Minibinder design against TsaE

The target is the tRNA threonylcarbamoyladenosine biosynthesis protein TsaE from Puniceibacterium.

Target sequence: MAQGHECAADREDGSLSVACKTLAETAILAEVIAEVLTPGDVILLDGALAAGKTTFVTLMCQALGCEDQPSSPTYAISNIYTCPGFEVFHIDAYRLSGVREFYNLGIEEFFPEAVALIEWGERVREAFPDHLQTSITFQDPESEARVYTFNAEGSRWETGITDLARRLSKKGLTK

Starting binder sequence: SRERAAAEYAERVRREAAKRSSPEQLQKLFKDNVRAILRQGLEPRVYIPILRRVVEEAKRELAQ

The two are predicted to dock like this:
Amino acid sequence: MAQGHECAADREDGSLSVACKTLAETAILAEVIAEVLTPGDVILLDGALAAGKTTFVTLMCQALGCEDQPSSPTYAISNIYTCPGFEVFHIDAYRLSGVREFYNLGIEEFFPEAVALIEWGERVREAFPDHLQTSITFQDPESEARVYTFNAEGSRWETGITDLARRLSKKGLTK
Amino acid sequence: SRERAAAEYAERVRREAAKRSSPEQLQKLFKDNVRAILRQGLEPRVYIPILRRVVEEAKRELAQ
């Protein structure tokens, strides 16, 4: 009773950090995020090349029930997945020169009715004043554990992060 | 060639746009073609601007 499963879901200055030691724990985190995603939502994902951005997108799409098998969109710039109730635009902004080139694509016109998951999202952050910023880092140099740090940008996610923290507690990640 | 493929794409979209009779139908054509570009692996930075130009030209023609 005194020593339960401990999720490192911590709130600090409006951010939420979650340590996931295993893929199974990362899948639970992805499920919690999928539960709150709705059309119009944008998640920016940043982290080093091998940090697990595409894996995290894959787990979220699986939790959403998307029909497609996600894959890295680095060369395609954007993949589209069909999910119950909306499409997911899975974007890799690495090859874009910045927000101007992103606007020239015009694909943000779909986003009021879709969910956008954007790897290397820093390159296009100015296009999305209302987003959930997600940073993926290694917990330690010798650990396979990941730390997922979420920051709200804009009003949608100010309360959304609080909702995520509550849902993580209900899933037993902090017990 | 890239120029030939782009010109053929533009002409195909013009033919499809000519079959539409409202700005709403043309906007649907635009969105359907963006989806097709992405699903077929066509370069979005080349093909979406072409598509947009053709659709906007068609919208202007309807307004005349």
């Amino acid at each position: 009773m005194a020593q339960g499963h401990e999720c490192a879901a911590d709130r600090e200055d409006g951010s939420l950090s979650v340590a996931c030691k295993t893929l199974a724990e990362t899948a639970i985190l992805a499920e919690v995020i999928a539960e709150v995603l709705t059309p119009g939502d944008v998640i920016l994902l940043d982290g080093a090349l091998a940090a697990g951005k595409t894996t995290f997108v894959t787990l979220m799409c699986q939790a959403l029930g998307c029909e497609d098998q996600p894959s890295s969109p680095t060369y395609a710039i954007s993949n589209i997945y069909t999910c119950p109730g909306f499409e997911v635009f899975h974007i890799d902004a690495y090859r874009l020169s910045g927000v101007r080139e992103f606007y020239n694509l015009g694909i943000e016109e779909f986003f009021p009715e879709a969910v956008a998951l954007i790897e290397w999202g820093e390159r296009v952050r100015e296009a999305f004043p209302d987003h959930l910023q997600t940073s993926i880092t290694f917990q330690d140099p010798e650990s396979e554990a990941r730390v997922y740090t979420f920051n709200a940008e804009g009003s949608r996610w100010e309360t959304g992060i609080t909702d995520l923290a509550r849902r993580l507690s209900k899933k037993g990640l902090t017990k | 060639s890239r120029e030939r493929a782009a010109a053929e794409y533009a002409e195909r979209v013009r033919r499809e746009a000519a079959k539409r009779s409202s700005p709403e139908q043309l906007q649907k054509l635009f969105k359907d073609n963006v989806r097709a570009i992405l699903r077929q692996g066509l370069e979005p930075r080349v093909y979406i601007p072409i598509l947009r130009r053709v659709v906007e030209e068609a919208k202007r023609e309807l307004a005349q």

All structures and effects described here are computed, and none has been confirmed by experiment.

Step 1. Predicted affinity after Phe30→Met is essentially unaltered from the reference, the best design so far, which here is the starting binder. In binder helix 2, either side chain only grazes target Glu109, so the ring probably contributes little in this pose. Binder Lys31 loses a salt bridge to target Glu113 at no apparent cost. The substitution is not kept.

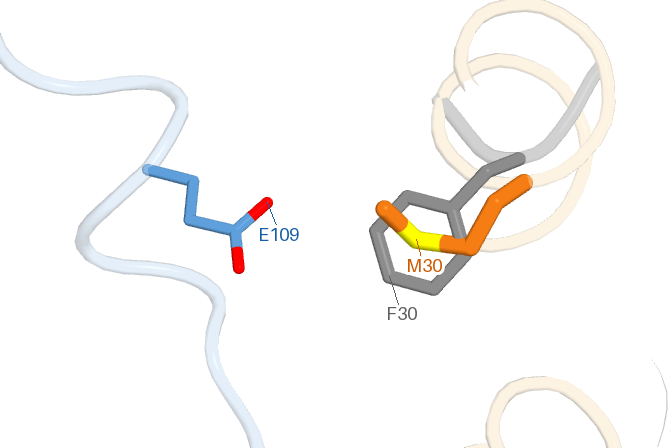
Phe30→Met beside target Glu109, with the old side chain gray, the new one orange and target residues blue. Throughout, dashed lines are the polar contacts of just the one model drawn; the text follows the consensus of the predictions, so the two can differ.

Step 2. Binding after Arg45→Leu is predicted to be about the same. In binder helix 3, leucine keeps arginine's contacts with target Ile77, Glu101 and Leu105. It gives up a salt bridge to Glu101 but also removes a positive charge near target Arg95, which now pairs with binder Glu43. These effects may cancel, and the reference stands.

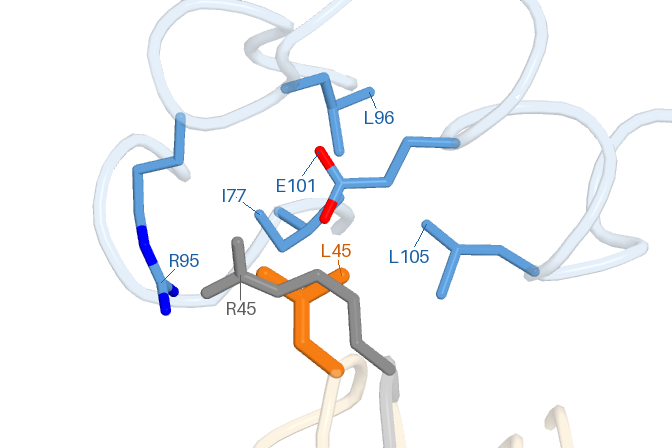
Arg45→Leu with target Ile77, Arg95, Leu96, Glu101 and Leu105.

Step 3. Leu38→Asn is expected to improve binding. The helix 2 leucine lies against target Ser78, Ile80 and Phe89, whereas asparagine touches target Ala76 and hydrogen-bonds to the backbone of Ser78, a strand residue. The binder shifts, bringing its Phe30 against target Ile107 and Phe110 and moving its Gln27 from target Glu109 to Phe110. A directional bond and better seating of the ring plausibly outweigh the lost contacts. This variant becomes the reference.

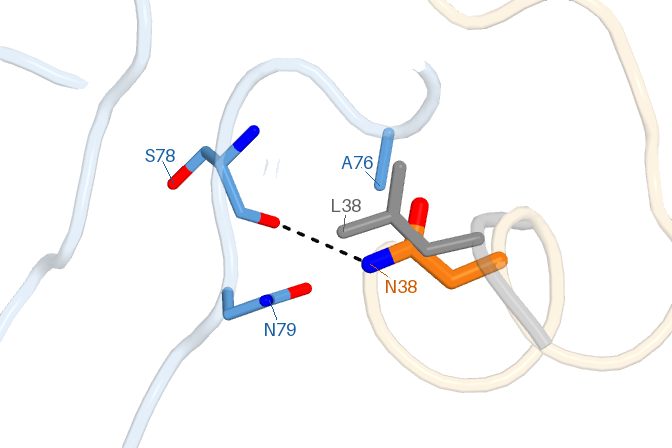
Leu38→Asn with target Ala76, Ser78 and Asn79, the old binder superimposed on the new pose.

Step 4. As a result of Pro49→Lys, predicted affinity falls. The helix 3 proline rests against target Asn104 and Leu105, while lysine only brushes Asn104. A compact, nonpolar ring seems to cover this spot better than a flexible, charged chain. Pro49 stays.

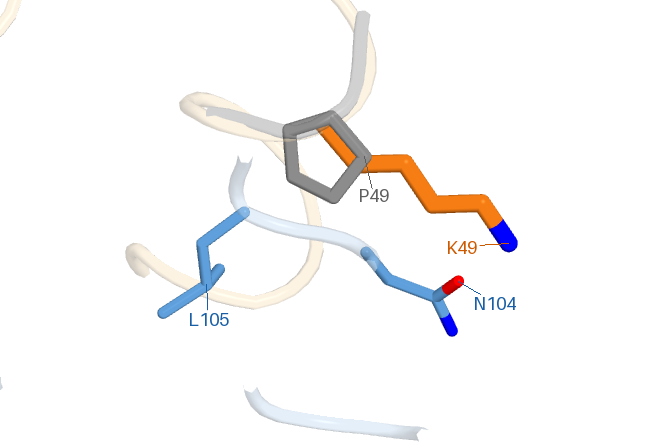
Pro49→Lys with target Asn104 and Leu105.

Step 5. The Arg52→Leu variant is predicted to bind far less tightly than the reference. From binder helix 3, arginine hydrogen-bonds to the backbone of target Tyr103 and lies over Gly106. With leucine, no reliable bound arrangement emerges, so its contacts cannot be read. It may be too short to cover the same surface, and it is discarded.

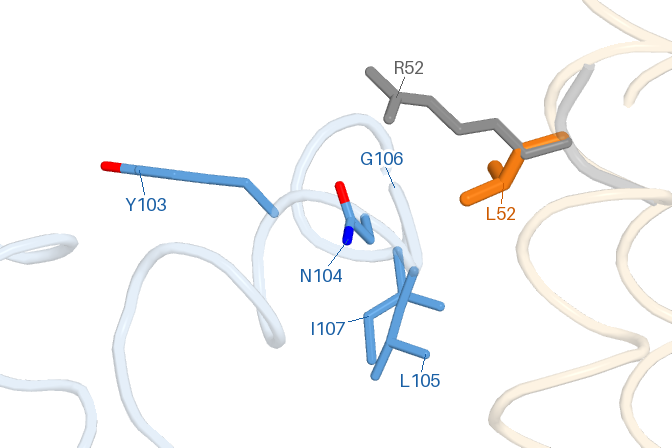
Arg52→Leu with target Tyr103 through Ile107, the variant superimposed on the earlier design's pose.

Step 6. When introduced into this binder, Glu43→Gln severely impairs modelled binding. Glu43, in the loop between binder helices 2 and 3, forms a salt bridge with target Arg95. Glutamine has nearly the same shape but no charge, and the variant cannot be placed on the target with confidence. This suggests that the charge matters, and Glu43 stays.

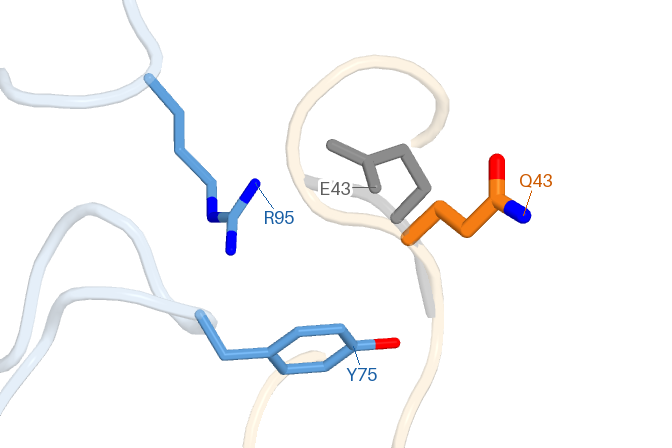
Glu43→Gln with target Tyr75 and Arg95.

Step 7. For Asn38→Ile, predicted affinity is compromised. Isoleucine contacts target Ser78, Asn79 and Ile80, but its side chain cannot hydrogen-bond to the Ser78 backbone. The pose shifts: binder Phe30 leaves target Ile107 and Phe110, and some starting contacts return, including binder Val34 against Phe110. As with leucine, a nonpolar residue here appears to favor a poorer arrangement. Asn38 stays.

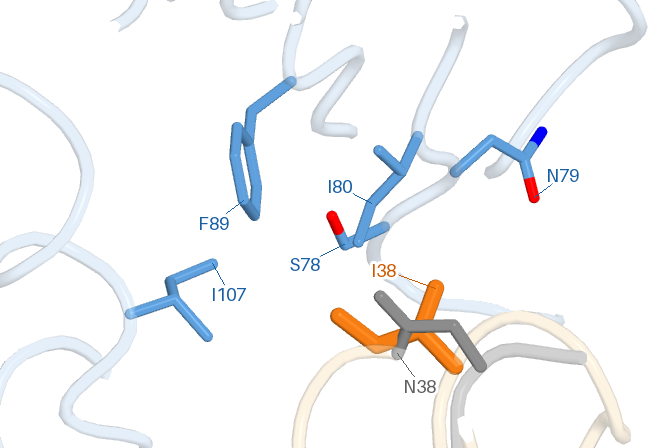
Asn38→Ile with target Ser78, Asn79, Ile80, Phe89 and Ile107, the old binder superimposed on the new pose.

Step 8. Binding after Arg35→Asn is predicted to be greatly reduced. The helix 2 arginine lies along target Ile80 and forms a salt bridge with Glu87, while the short, neutral asparagine only skims target Asn79 and Ile80. The backbone hydrogen bond from binder Gly41 to target Tyr75 also disappears. Both length and charge probably count here, and the reference is unchanged.

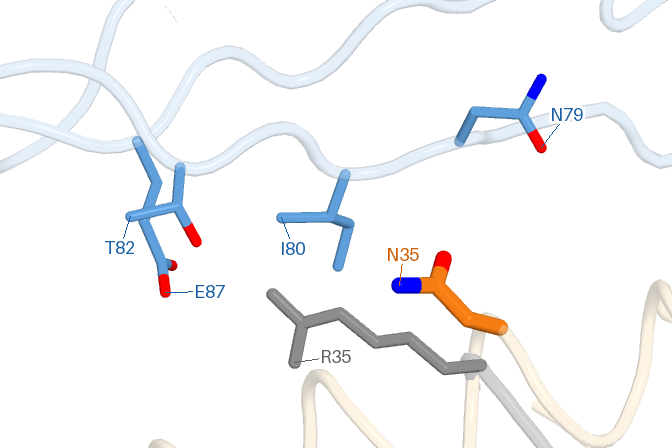
Arg35→Asn with target Asn79, Ile80, Thr82 and Glu87.

Step 9. Pro44→Ala is expected to weaken binding sharply. Both residues touch target Ala76 and Ile77 from the start of binder helix 3, and the losses lie next door. Binder Gly41 loses its bond to target Tyr75, while binder Glu43 and Arg45 lose theirs to target Arg95. Proline's rigidity likely holds this turn in position, and it is retained.

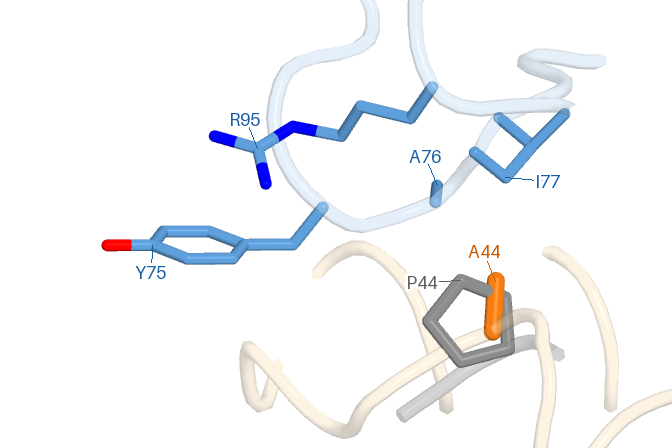
Pro44→Ala with target Tyr75, Ala76, Ile77 and Arg95.

Step 10. As a result of Arg45→Asp, much of the predicted affinity is lost. In the current reference, Arg45 contacts target Ile77, Leu96 and Glu101 and hydrogen-bonds to the Arg95 backbone, despite the like charges. The aspartate variant yields no dependable pose. Since leucine is tolerated in the starting binder, the trouble may be a short, negative side chain near target Glu101. Arg45 stays.

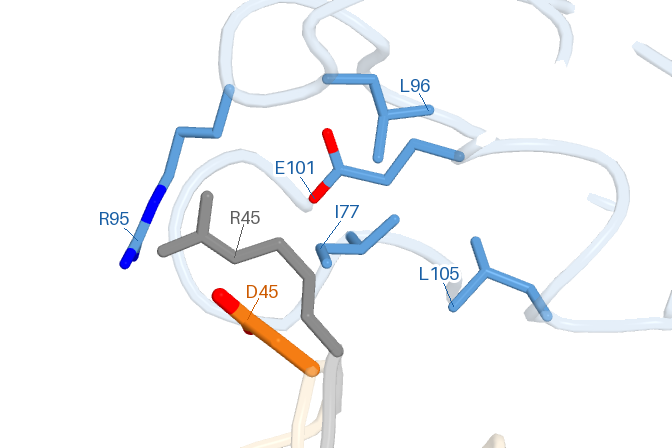
Arg45→Asp with target Ile77, Arg95, Leu96, Glu101 and Leu105.

Step 11. The Glu43→Ala variant should, by prediction, bind much less tightly than the reference. Alanine makes no lasting contact with the target, so the salt bridge to target Arg95 is gone. Binder Arg45 also loses its hold on target Arg95 and Leu96. Together with the glutamine result, this points to the acid as an anchor for this region. The substitution is dropped.

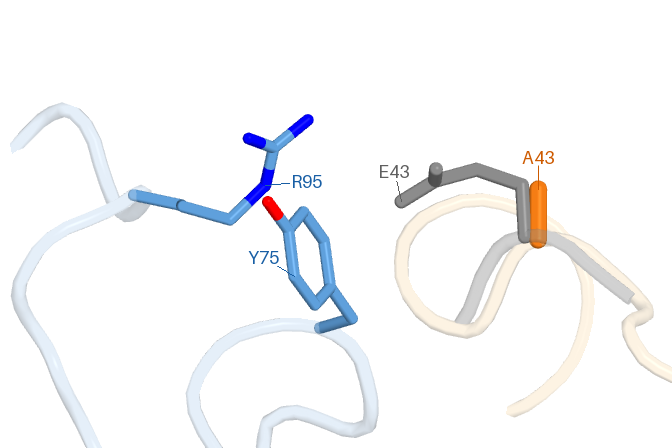
Glu43→Ala with target Tyr75 and Arg95.

Step 12. When introduced into this binder, Lys31→Arg strongly impairs predicted binding. The helix 2 lysine touches target Ile80, Phe89 and Phe110 and forms a salt bridge with Glu87. Arginine keeps Ile80 and the salt bridge but loses both aromatic rings. Binder Arg35 also parts from target Ile80 and Glu87, and binder Phe30 trades target Ile107 for Ile80. The broader guanidinium group may fit poorly here, so Lys31 stays.

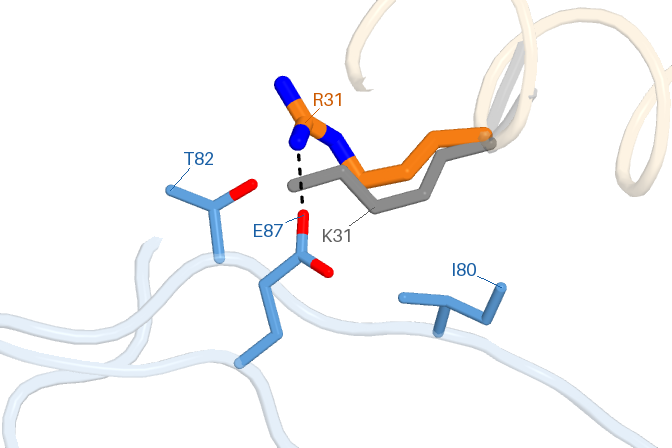
Lys31→Arg with target Ile80, Thr82 and Glu87, the old binder superimposed on the new pose.

Step 13. For Asn38→His, predicted affinity is heavily compromised. Histidine touches target Ser78, Leu105 and Ile107 and hydrogen-bonds to the backbone of Leu105 instead of Ser78. The binder shifts, and its Phe30 again leaves target Ile107 and Phe110. Polarity alone seems insufficient: of the four residues tried here, only asparagine makes the Ser78 bond, and it is retained.

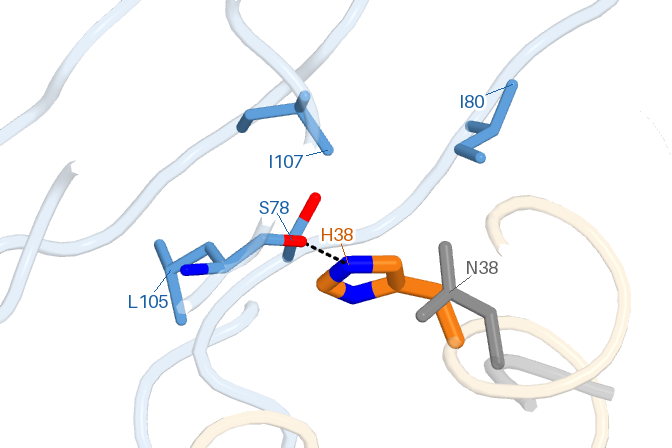
Asn38→His with target Ser78, Ile80, Leu105 and Ile107, the old binder superimposed on the new pose.

Step 14. Binding after Ile48→Val is predicted to be roughly unchanged. Both branched side chains reach target Leu105 from binder helix 3, so isoleucine's extra carbon appears dispensable. Binder Lys31 slips off target Phe89 without a clear penalty. The reference keeps Ile48.

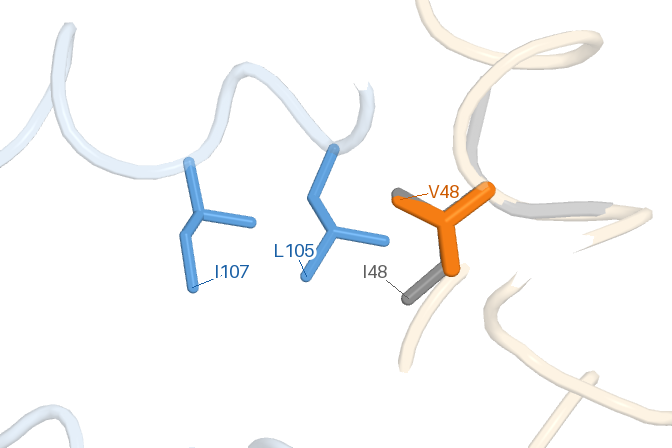
Ile48→Val with target Leu105 and Ile107.

Step 15. Arg45→Glu is expected to weaken binding greatly. Glutamate forms a salt bridge with target Arg95, but binder Glu43 loses its own. Arginine's backbone bond to Arg95 and its contacts with target Ile77, Leu96 and Glu101 go too. The new pair apparently just replaces an existing one, and, like aspartate, glutamate may suit the surface near Glu101 poorly. It is not kept.

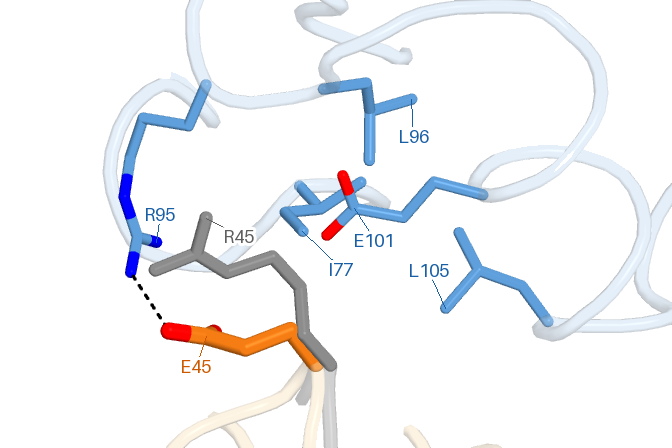
Arg45→Glu with target Ile77, Arg95, Leu96, Glu101 and Leu105.

Step 16. As a result of Arg52→Tyr, predicted affinity rises. Tyrosine gives up the hydrogen bond to the target Tyr103 backbone but covers Leu105 as well as Gly106. Binder Pro44 gains contact with target Tyr75, while binder Arg45 loses some with target Leu96 and Glu101. Glycine leaves the backbone exposed, which may suit the long reach and flat groups of tyrosine and arginine better than leucine's branched tip. This variant becomes the reference.

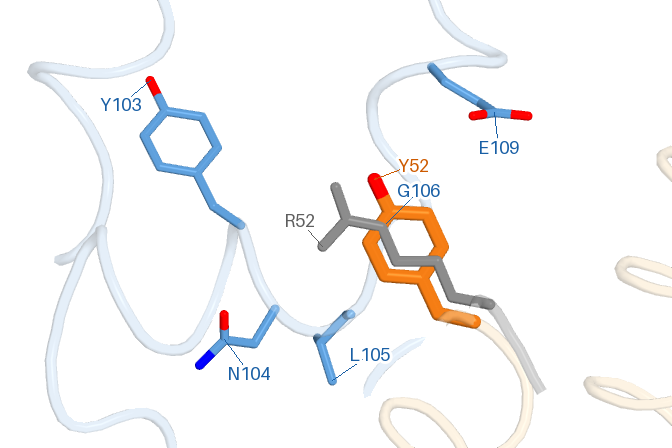
Arg52→Tyr with target Tyr103, Asn104, Leu105, Gly106 and Glu109.

Step 17. The Gln27→Tyr variant is predicted to bind far less tightly than the reference. Both side chains meet target Phe110 from binder helix 2, so the ring adds no new partner. Farther away, binder Gly41 and Pro44 lose their contacts with target Tyr75. The local contacts do not explain so large a drop. Gln27 stays.

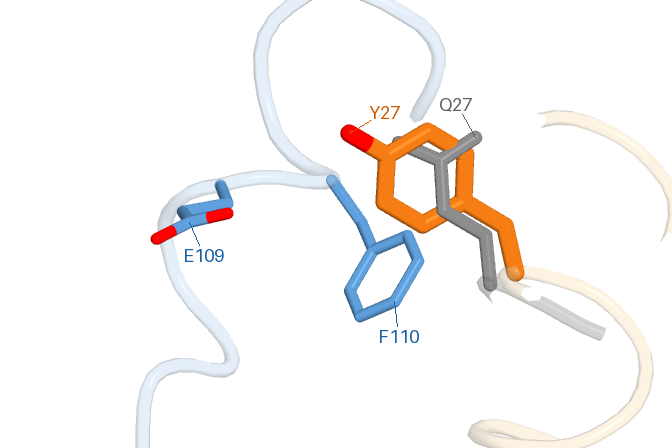
Gln27→Tyr with target Glu109 and Phe110.

Step 18. When introduced into the Tyr52 reference, Lys31→Arg again severely impairs modelled binding. Lysine still touches target Ile80, Phe89 and Phe110 and pairs with Glu87, whereas the arginine variant has no trustworthy bound pose. Two backgrounds now suggest that this site needs lysine's slimmer shape as well as its charge. Lys31 stays.

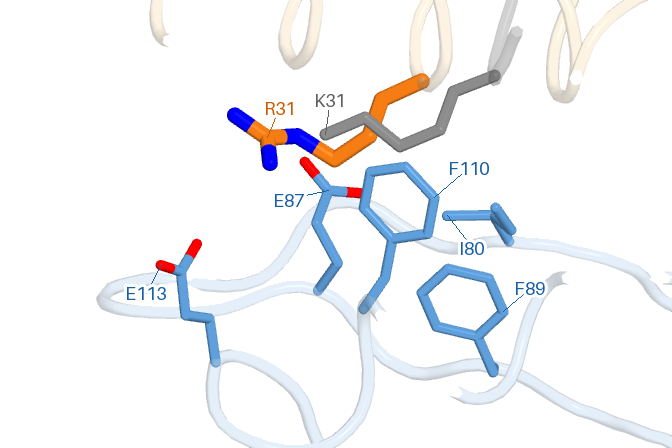
Lys31→Arg with target Ile80, Glu87, Phe89, Phe110 and Glu113.

The best design overall carries Leu38→Asn + Arg52→Tyr. It is predicted to bind far better than the starting binder, with a confidently modelled interface.

Final binder sequence: SRERAAAEYAERVRREAAKRSSPEQLQKLFKDNVRAINRQGLEPRVYIPILYRVVEEAKRELAQ

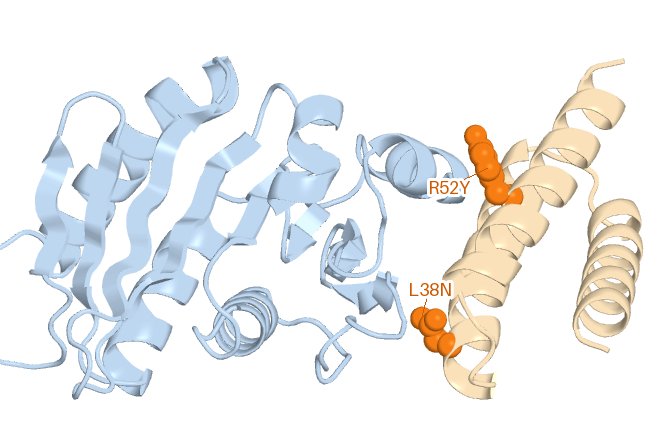
The final complex, with the target pale blue, the binder pale orange and the side chains that differ from the start as orange spheres.

On binder helix 2, the predictions favor Lys31 and Arg35, long positive side chains that lie across target Ile80 and pair with Glu87. They also favor a small amide at position 38, bonded to the target Ser78 backbone, in a pose that seats binder Phe30 against target Ile107 and Phe110.

Around the binder's loop, they favor an acid at 43 facing target Arg95 and a rigid proline at 44, next to the backbone bond between binder Gly41 and target Tyr75. Along helix 3, they favor compact nonpolar residues at 48 and 49 against target Leu105, and tyrosine at 52 over Leu105 and Gly106. Arginine serves at 45, with leucine comparable in the starting binder.

The predictions argue against tyrosine at binder position 27, arginine at 31, a short neutral residue at 35, and leucine, isoleucine or histidine at 38. They likewise disfavor removing the charge at 43 or the proline at 44, and placing an acid at 45, lysine at 49 or leucine at 52.